# A nanobody against a Flavobacterium plasmid stabilization protein

The surface this nanobody covers combines a strand near the target's N-terminus with the helices beside it. The strand offers backbone groups for hydrogen bonding, while the helices present leucines and isoleucines bordered by polar and charged side chains. The target is a plasmid stabilization protein from Flavobacterium sp., possibly just one domain of it.

Target sequence: MEIIFMNSYLRALKKIKNADLILDLNKAIENVENAVTFSEILNVKKLSGFSNCYRIKVNNYRIGLVLDNNVITFVQFEHRKDIYKKFP

Starting nanobody (VHH): QVQLQESGGGLVQAGGSLRLSCAASERTYSILAMGWFRQGPGKEREFAAAIKLASGSTYYADSVKGRFTISRDNDKNTVYLQMNSLKPDDTAVYYCAAINSSRGDIITTADSYKYWGQGTQVTVSS

Modelled complex:
């Protein structure tokens, strides 16, 4: 599936210093790119109360996603305790 | 900010080969695709090749298919363009570029790319 990185996601990446987290993030991105359908994406959950908003779990972090016309936009990246303060 | 540095350009005889390299200053997880664009004398900048950094999927302009091969080394944040069977028409400044999207319709379009190198000259003599 095709991906877009929003500036909010890119800004959040500046905080990453952990090599293992970087490796797991790259694996999550690869999983999304290789998926033919949205249901093939691992560690994804829909956010209740919002249309087309999802998250992917990466260790103790979460990627906030929006799905539109088979394009997946990475909107936010944050620790599980903080992700829902900023996303959706 | 992503910074891109090309290397490997030079003078080569027709039928020869060159390998271009492009090193990115940031980890590949902040960009989704890298590509090569070229501008020949008196011509517009045109797409040559691109690669999706996560999946490794490749795209080529018809004019270079079968002769050029794009590849990546994510551990070095570097992409390569192996150029074989070079022709005088391949003479151009080759630009490395990077983008934060993996959409197939935009990774071949120069105007969609956010980050650009300074370019490296490739000259193919007859």
């Amino acid at each position: 599936m095709e991906i877009i990185f929003m500036n909010s996601y890119l800004r959040a990446l500046k905080k990453i210093k952990n090599a293992d987290l970087i490796l797991d993030l790259n694996k999550a991105i690869e999983n999304v790119e290789n998926a033919v359908t949205f249901s093939e994406i691992l560690n994804v959950k829909k956010l209740s109360g919002f249309s087309n908003c999802y998250r992917i779990k990466v260790n103790n972090y979460r990627i906030g996603l929006v799905l539109d016309n088979n394009v997946i936009t990475f909107v936010q990246f944050e620790h599980r305790k903080d992700i829902y303060k900023k996303f959706p | 900010q992503v910074q891109l540095q090309e290397s490997g350009g030079g003078l080569v005889q027709a039928g020869g080969s060159l390998r271009l390299s492009c090193a990115a200053s940031e980890r590949t997880y902040s960009i989704l695709a890298m590509g090569w664009f070229r501008q020949g004398p008196g011509k517009e900048r045109e797409f040559a090749a691109a690669i999706k950094l996560a999946s490794g999927s490749t795209y080529y302009a018809d004019s270079v298919k079968g002769r050029f091969t794009i590849s990546r080394d994510n551990d070095k944040n570097t992409v390569y363009l192996q150029m074989n069977s070079l022709k005088p028409d391949d003479t151009a400044v080759y630009y490395c570029a990077a983008i934060n999207s993996s959409r197939g319709d935009i990774i071949t379009t120069a105007d969609s790319y956010k980050y650009w190198g300074q370019g490296t000259q490739v000259t193919v003599s007859s």

Nothing here has been assayed: all structures and effects on binding are computed predictions. Residues are numbered sequentially along each chain, not by an antibody scheme. Each mutant is made from, and compared with, the best design so far, called the template. Substitutions are always in the binder.

## The helical face and the adjoining strand

The first substitution is Ala54→Phe in CDR2, where alanine rests against the target's helical Ile29, Glu30 and Glu33. The prediction is a better binder, which becomes the template. Phenylalanine lies on Asn26, Ile29 and Glu30, and its ring probably covers more of the helix than a methyl group can.

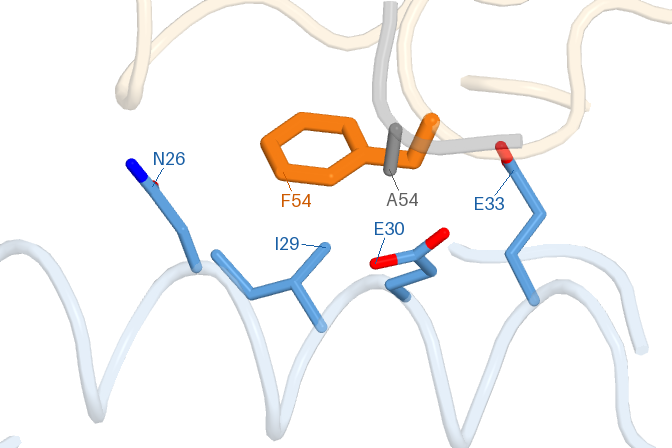
Ala54→Phe beside target Asn26, Ile29, Glu30 and Glu33, with the old side chain gray, the new one orange and target residues blue. Dashes in these pictures mark polar contacts in a single prediction; the description keeps to bonds found in a majority of the models.

Next, Ser30→Thr accompanies Gly104→Pro. Ser30 in CDR1 grazes the target's Phe5, Leu10 and Leu13; the backbone of Gly104 in CDR3 hydrogen-bonds to target Glu2. With both adopted, the binder is predicted to bind far more loosely. Threonine adds no real contact. Proline, lacking an amide hydrogen, merely leans on Glu2, and binder Ser101 loses its bond to the target's Ile3 backbone. A disturbed CDR3 is plausible, though threonine may contribute.

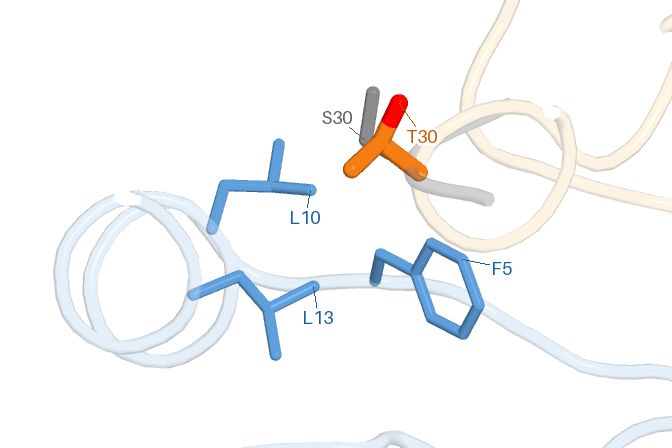
Ser30→Thr near target Phe5, Leu10 and Leu13.

Phe54→Lys and Asn100→Met replace the ring on the helix and a CDR3 residue that pairs backbones with target Phe5 while touching Phe5 and Leu10. In the model, they greatly hinder binding. No reliable docking emerges, so the effects of losing the ring and the small amide cannot be separated.

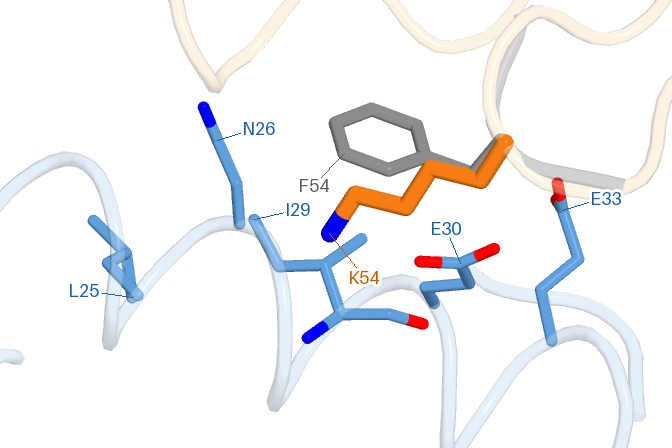
Phe54→Lys overlaid on the template's pose, with target Leu25, Asn26, Ile29, Glu30 and Glu33.

Tyr29→Leu and Leu32→Tyr both alter CDR1, where Tyr29 contacts the target's Leu13 and Ile22, and Leu32 its Ile3 and Phe5. Relative to the template, they seem to strongly disfavor predicted complex formation. The binder's placement becomes uncertain. Tyrosine may be too bulky against the strand, but either change could be responsible.

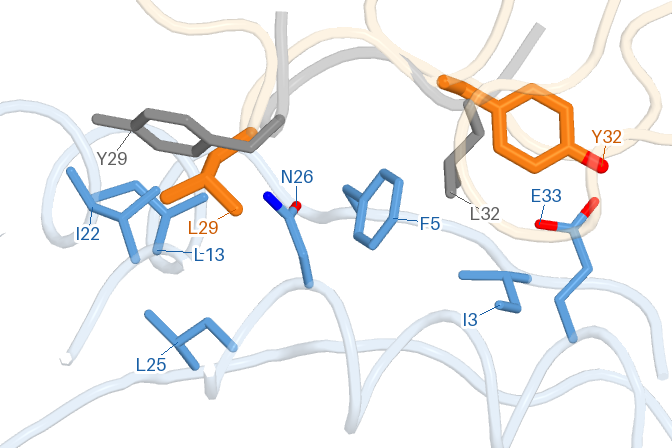
Tyr29→Leu and Leu32→Tyr among target Ile3, Phe5, Leu13, Ile22, Leu25, Asn26 and Glu33.

## CDR1 and the neighboring loops

Arg27→Trp changes a CDR1 residue that only brushes the target's Leu13 and Lys14. Under this substitution, predicted binding is worse. Tryptophan finds no lasting contact, although binder Asn100 and Lys114 gain hydrogen bonds. The contacts do not readily explain the decline; a flexible polar chain may simply suit this edge better.

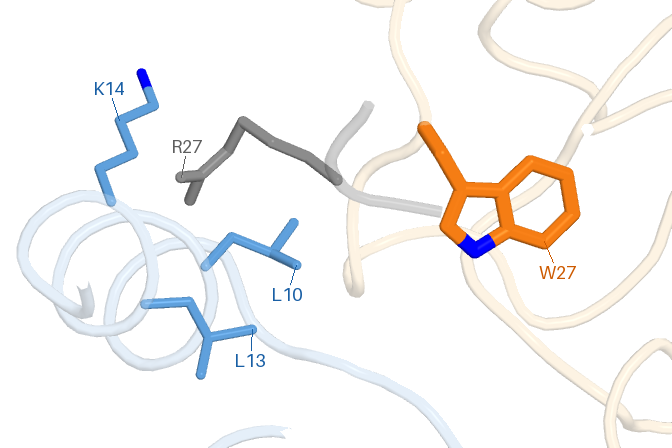
Arg27→Trp near target Leu10, Leu13 and Lys14.

Leu32→Phe enlarges the residue on target Ile3 and Phe5, while Phe54→Ala removes the ring from Asn26, Ile29 and Glu30. The computed result is a much worse binder, with no dependable binding position. Since the starting design docks with Ala54, suspicion falls on the ring at 32.

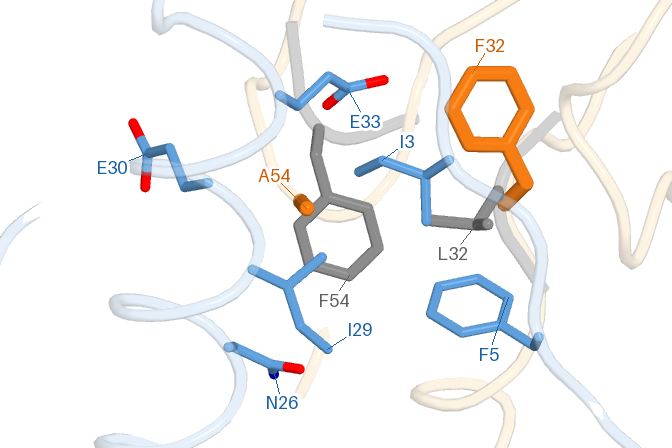
Leu32→Phe and Phe54→Ala with target Ile3, Phe5, Asn26, Ile29, Glu30 and Glu33.

Tyr29→Asn comes with Arg103→Ser. The tyrosine covers target Leu13 and Ile22, and the CDR3 arginine lies along Glu2, Ile4 and Val71. With these changes, the binder is expected to hold the target far more loosely. The model cannot place it with confidence, perhaps because short polar residues leave both nonpolar patches uncovered.

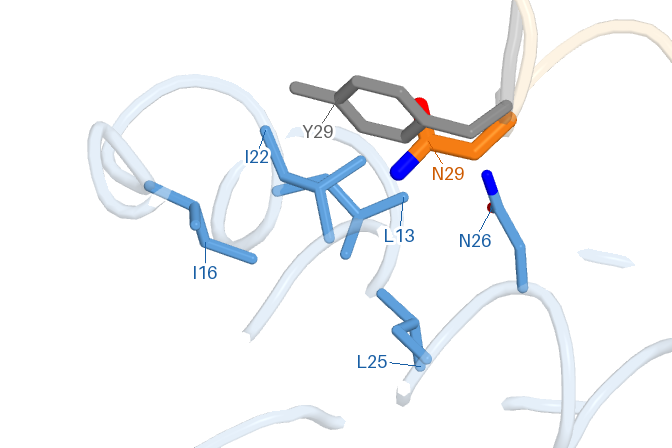
Tyr29→Asn with target Leu13, Ile16, Ile22, Leu25 and Asn26.

Another mutant combines Leu32→Phe, over target Ile3 and Phe5, with Ser57→Lys, at a CDR2 position lacking steady target contact. For this binder, the pair is predicted to hinder binding severely. No trustworthy complex results. Crowding at 32 is the likelier cause, since that residue lies in the interface.

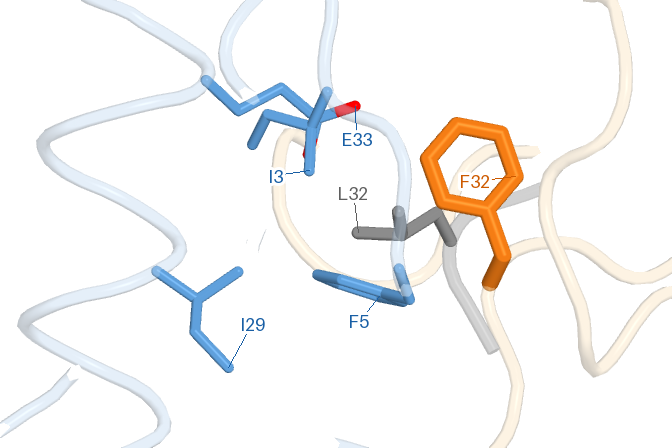
Leu32→Phe with target Ile3, Phe5, Ile29 and Glu33.

## Side chains on the helices and strand

Phe54→Lys, at the target's Asn26, Ile29 and Glu30, is now paired with Ser101→Thr, where serine hydrogen-bonds to the target's Ile3 backbone. The combination appears to disfavor the modelled complex. Lysine hydrogen-bonds to Asn26 and lies along Ile29, Glu30 and Glu33 without forming a salt bridge. Threonine keeps serine's bond and also touches Ile4. These gains may not repay the loss of a broad ring.

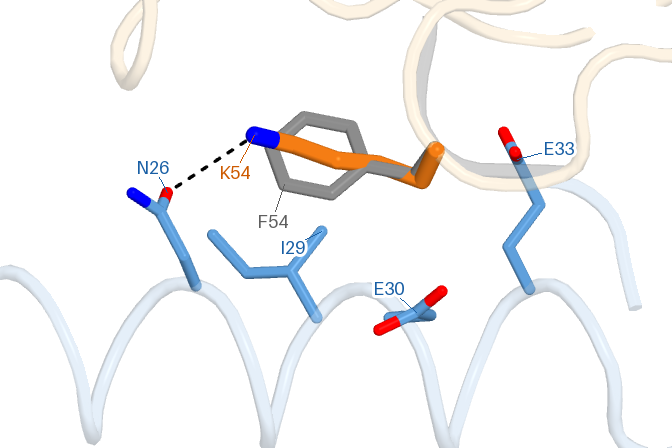
Phe54→Lys beside target Asn26, Ile29, Glu30 and Glu33.

Tyr29→Phe removes a hydroxyl from the residue on target Leu13 and Ile22; Arg103→Met removes the charge beside Glu2, Ile4 and Val71. Computed binding is worse. Both residues keep their partners, and phenylalanine adds Leu25, so packing offers little explanation. Lost attraction to the acidic Glu2 is one possibility.

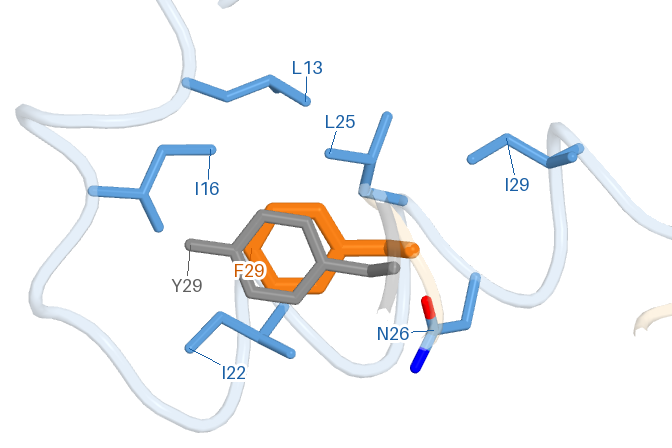
Tyr29→Phe with target Leu13, Ile16, Ile22, Leu25, Asn26 and Ile29.

Ser30→Leu lengthens the residue skimming target Phe5, Leu10 and Leu13, and Ile106→Val shortens a CDR3 residue with no steady contact. Together they give a predicted better binder, and both enter the template. Leucine settles against Leu10 and Leu13, while valine stays clear of the target. Added hydrophobic burial is the likely benefit, although neither change is tested alone.

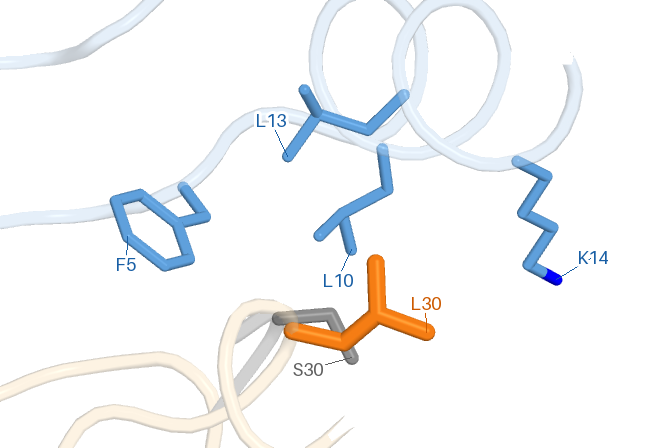
Ser30→Leu with target Phe5, Leu10, Leu13 and Lys14.

Ser55→Asn alters a CDR2 residue that touches target Glu33 and bonds to it through the backbone. The mutant is predicted to bind about as before, and the template keeps serine. Asparagine gives up that bond for one to Asn34. Elsewhere, binder Leu32 and Phe54 gain strand contacts while Lys52 and Phe54 lose helix contacts, an apparently even trade.

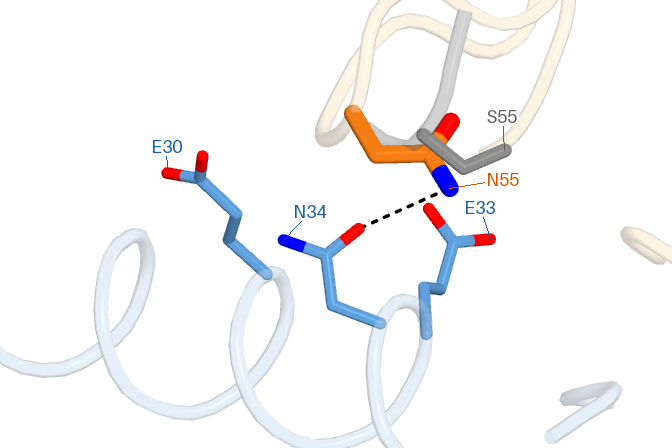
Ser55→Asn with target Glu30, Glu33 and Asn34.

Tyr29→Val, over target Leu13 and Ile22, is combined with Gly104→Arg, at the backbone bond to Glu2. In the model, the pair helps binding, and both are carried forward. Valine contacts Leu13, Ile22, Leu25 and Asn26, and Arg104 preserves the backbone bond. Binder Arg27 now hydrogen-bonds to the backbone of target Leu13 and Ile16, and Leu32 reaches Ile4, although Phe54 and Ser101 lose contacts. A smaller residue may let CDR1 sit closer, but the added positive charge near Glu2 could also matter.

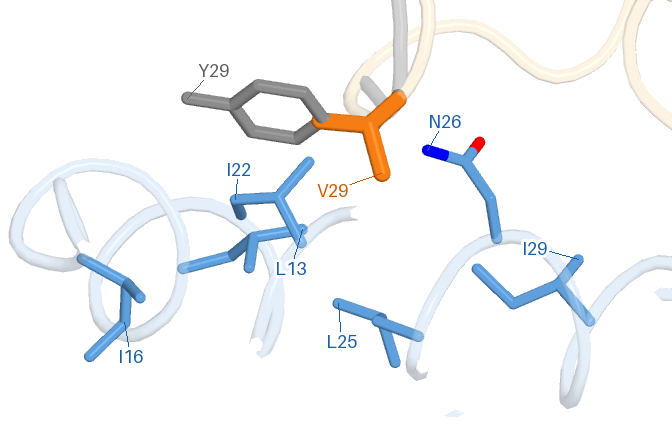
Tyr29→Val with target Leu13, Ile16, Ile22, Leu25, Asn26 and Ile29.

## The strand edge

Asn100→Trp and Arg103→Ser both change CDR3. Asn100 pairs with the target's Phe5 backbone and touches Leu10; Arg103 contacts Val71 and now forms a salt bridge with Glu2. Against the template, this mutant seems to strongly disfavor the computed complex. No convincing arrangement is found. Tryptophan may crowd the strand pairing, and serine cannot supply the salt bridge.

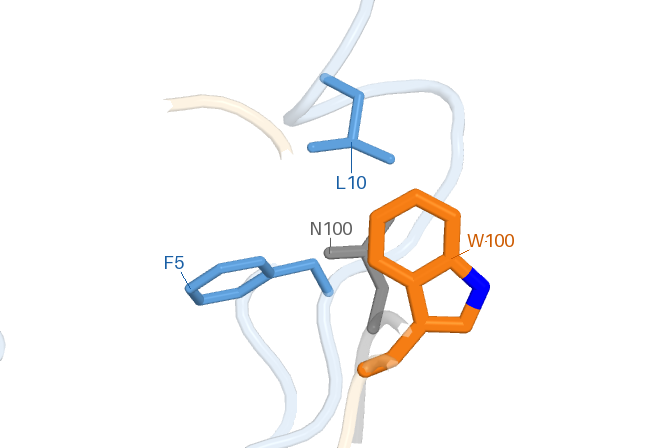
Asn100→Trp with target Phe5 and Leu10.

Leu32→Phe is next made alone, with leucine resting on target Ile3, Ile4 and Phe5. Predicted binding is far worse, and the binder again lacks a well-defined position. Here the substitution is isolated, supporting the inference from the paired mutants that a rigid aromatic ring does not fit this site.

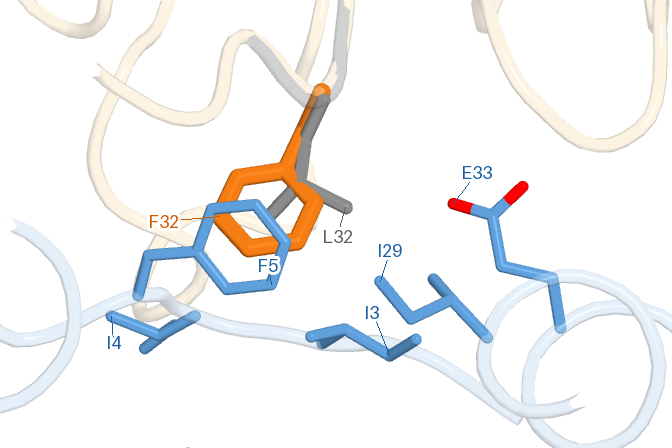
Leu32→Phe overlaid on the template's pose, with target Ile3, Ile4, Phe5, Ile29 and Glu33.

Ser102→Ile replaces a CDR3 residue that pairs backbones with target Ile3 and makes further hydrogen bonds to that backbone and to Glu33. The model gives a much worse binder, which it cannot dock reliably. Isoleucine has no hydroxyl for these bonds, and its bulk probably obstructs the pairing.

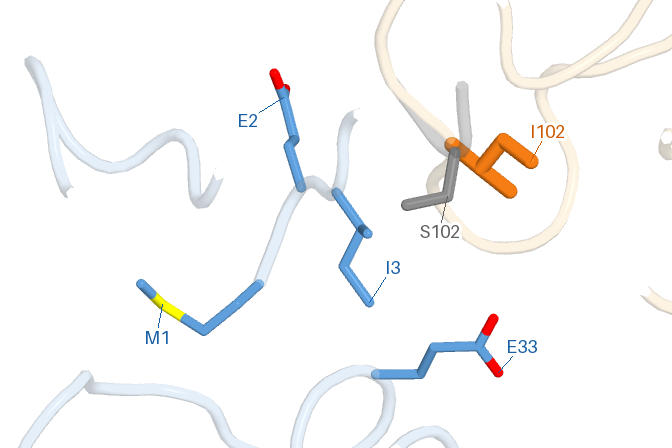
Ser102→Ile with target Met1, Glu2, Ile3 and Glu33.

## The patch around target Leu10 and Leu13

Leu30→Ile moves the branch point of a side chain lying on target Leu10, Leu13 and Lys14. With this isomer, the binder is predicted to bind much more loosely. Isoleucine keeps the two leucines but loses Lys14. Binder Arg27 loses its bonds to the target backbone and Leu32 leaves Ile4, although Phe54 gains helix contacts. Branching next to the backbone, a feature threonine shares, may displace CDR1.

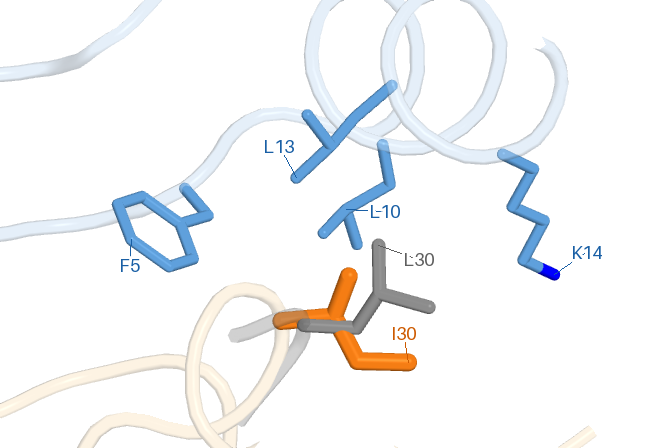
Leu30→Ile with target Phe5, Leu10, Leu13 and Lys14.

Leu30→Ile, at the same patch, is also combined with Arg103→Tyr, where arginine touches target Val71 and forms its salt bridge with Glu2. The pair is computed to hinder binding greatly. The Lys14 contact and Arg27's bonds again disappear, and binder Val29 leaves Ile22. Tyrosine touches Glu2 and Val71, while the salt bridge passes to binder Lys52. Because isoleucine alone is so costly, tyrosine's own effect is unclear.

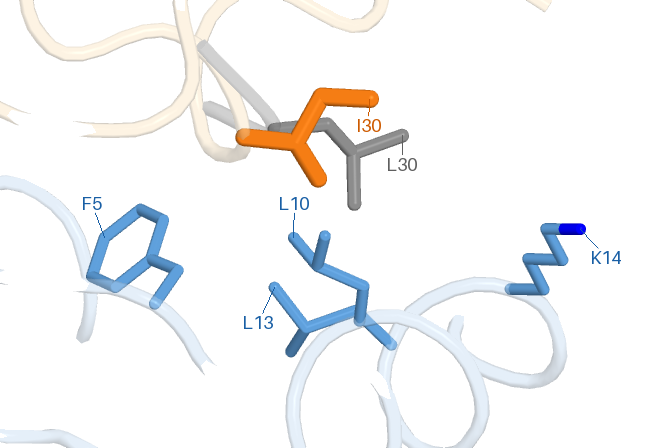
Leu30→Ile in the double mutant, with target Phe5, Leu10, Leu13 and Lys14.

## What this surface asks of a binder

The best design carries Tyr29→Val, Ser30→Leu, Ala54→Phe, Gly104→Arg and Ile106→Val. It is predicted to bind far better than the start, with a confidently modelled interface.

Final sequence: QVQLQESGGGLVQAGGSLRLSCAASERTVLILAMGWFRQGPGKEREFAAAIKLFSGSTYYADSVKGRFTISRDNDKNTVYLQMNSLKPDDTAVYYCAAINSSRRDVITTADSYKYWGQGTQVTVSS

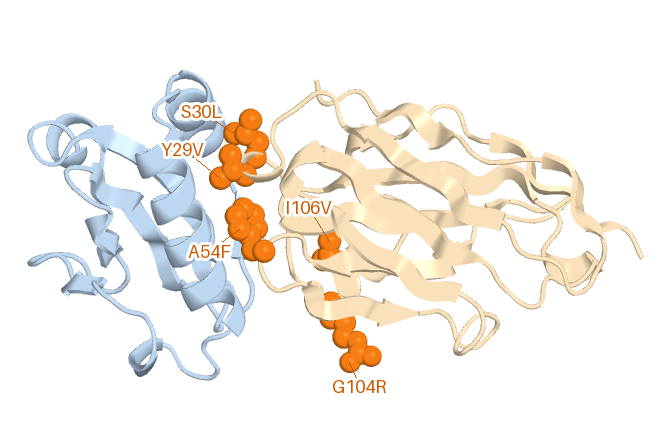
The whole final complex, with the target pale blue, the binder pale orange and side chains that differ from the start as orange spheres.

Along the target's Glu2 to Phe5, the predictions favor backbone hydrogen bonds from binder positions 100, 102 and 104. Small polar side chains suit 100 and 102, particularly Ser102, which also reaches target Glu33. Arg103 supplies a positive charge for Glu2, and Leu32 covers the strand's nonpolar side chains.

On the helices, they favor hydrophobic residues of the appropriate shape: Leu30 against the target's Leu10 and Leu13, Phe54 against Asn26 and Ile29, and Val29, tested only alongside Arg104, against Leu13, Ile22 and Leu25. At the margins, binder Arg27 bonds to the target backbone, and position 55 accepts serine or asparagine.

The clearest changes to avoid, each predicted to weaken binding on its own, are phenylalanine at 32, isoleucine at 30 or 102, and tryptophan at 27. Proline at 104, lysine at 54, larger residues at 100 and loss of Arg103 are also disfavored, though only on the evidence of double mutants.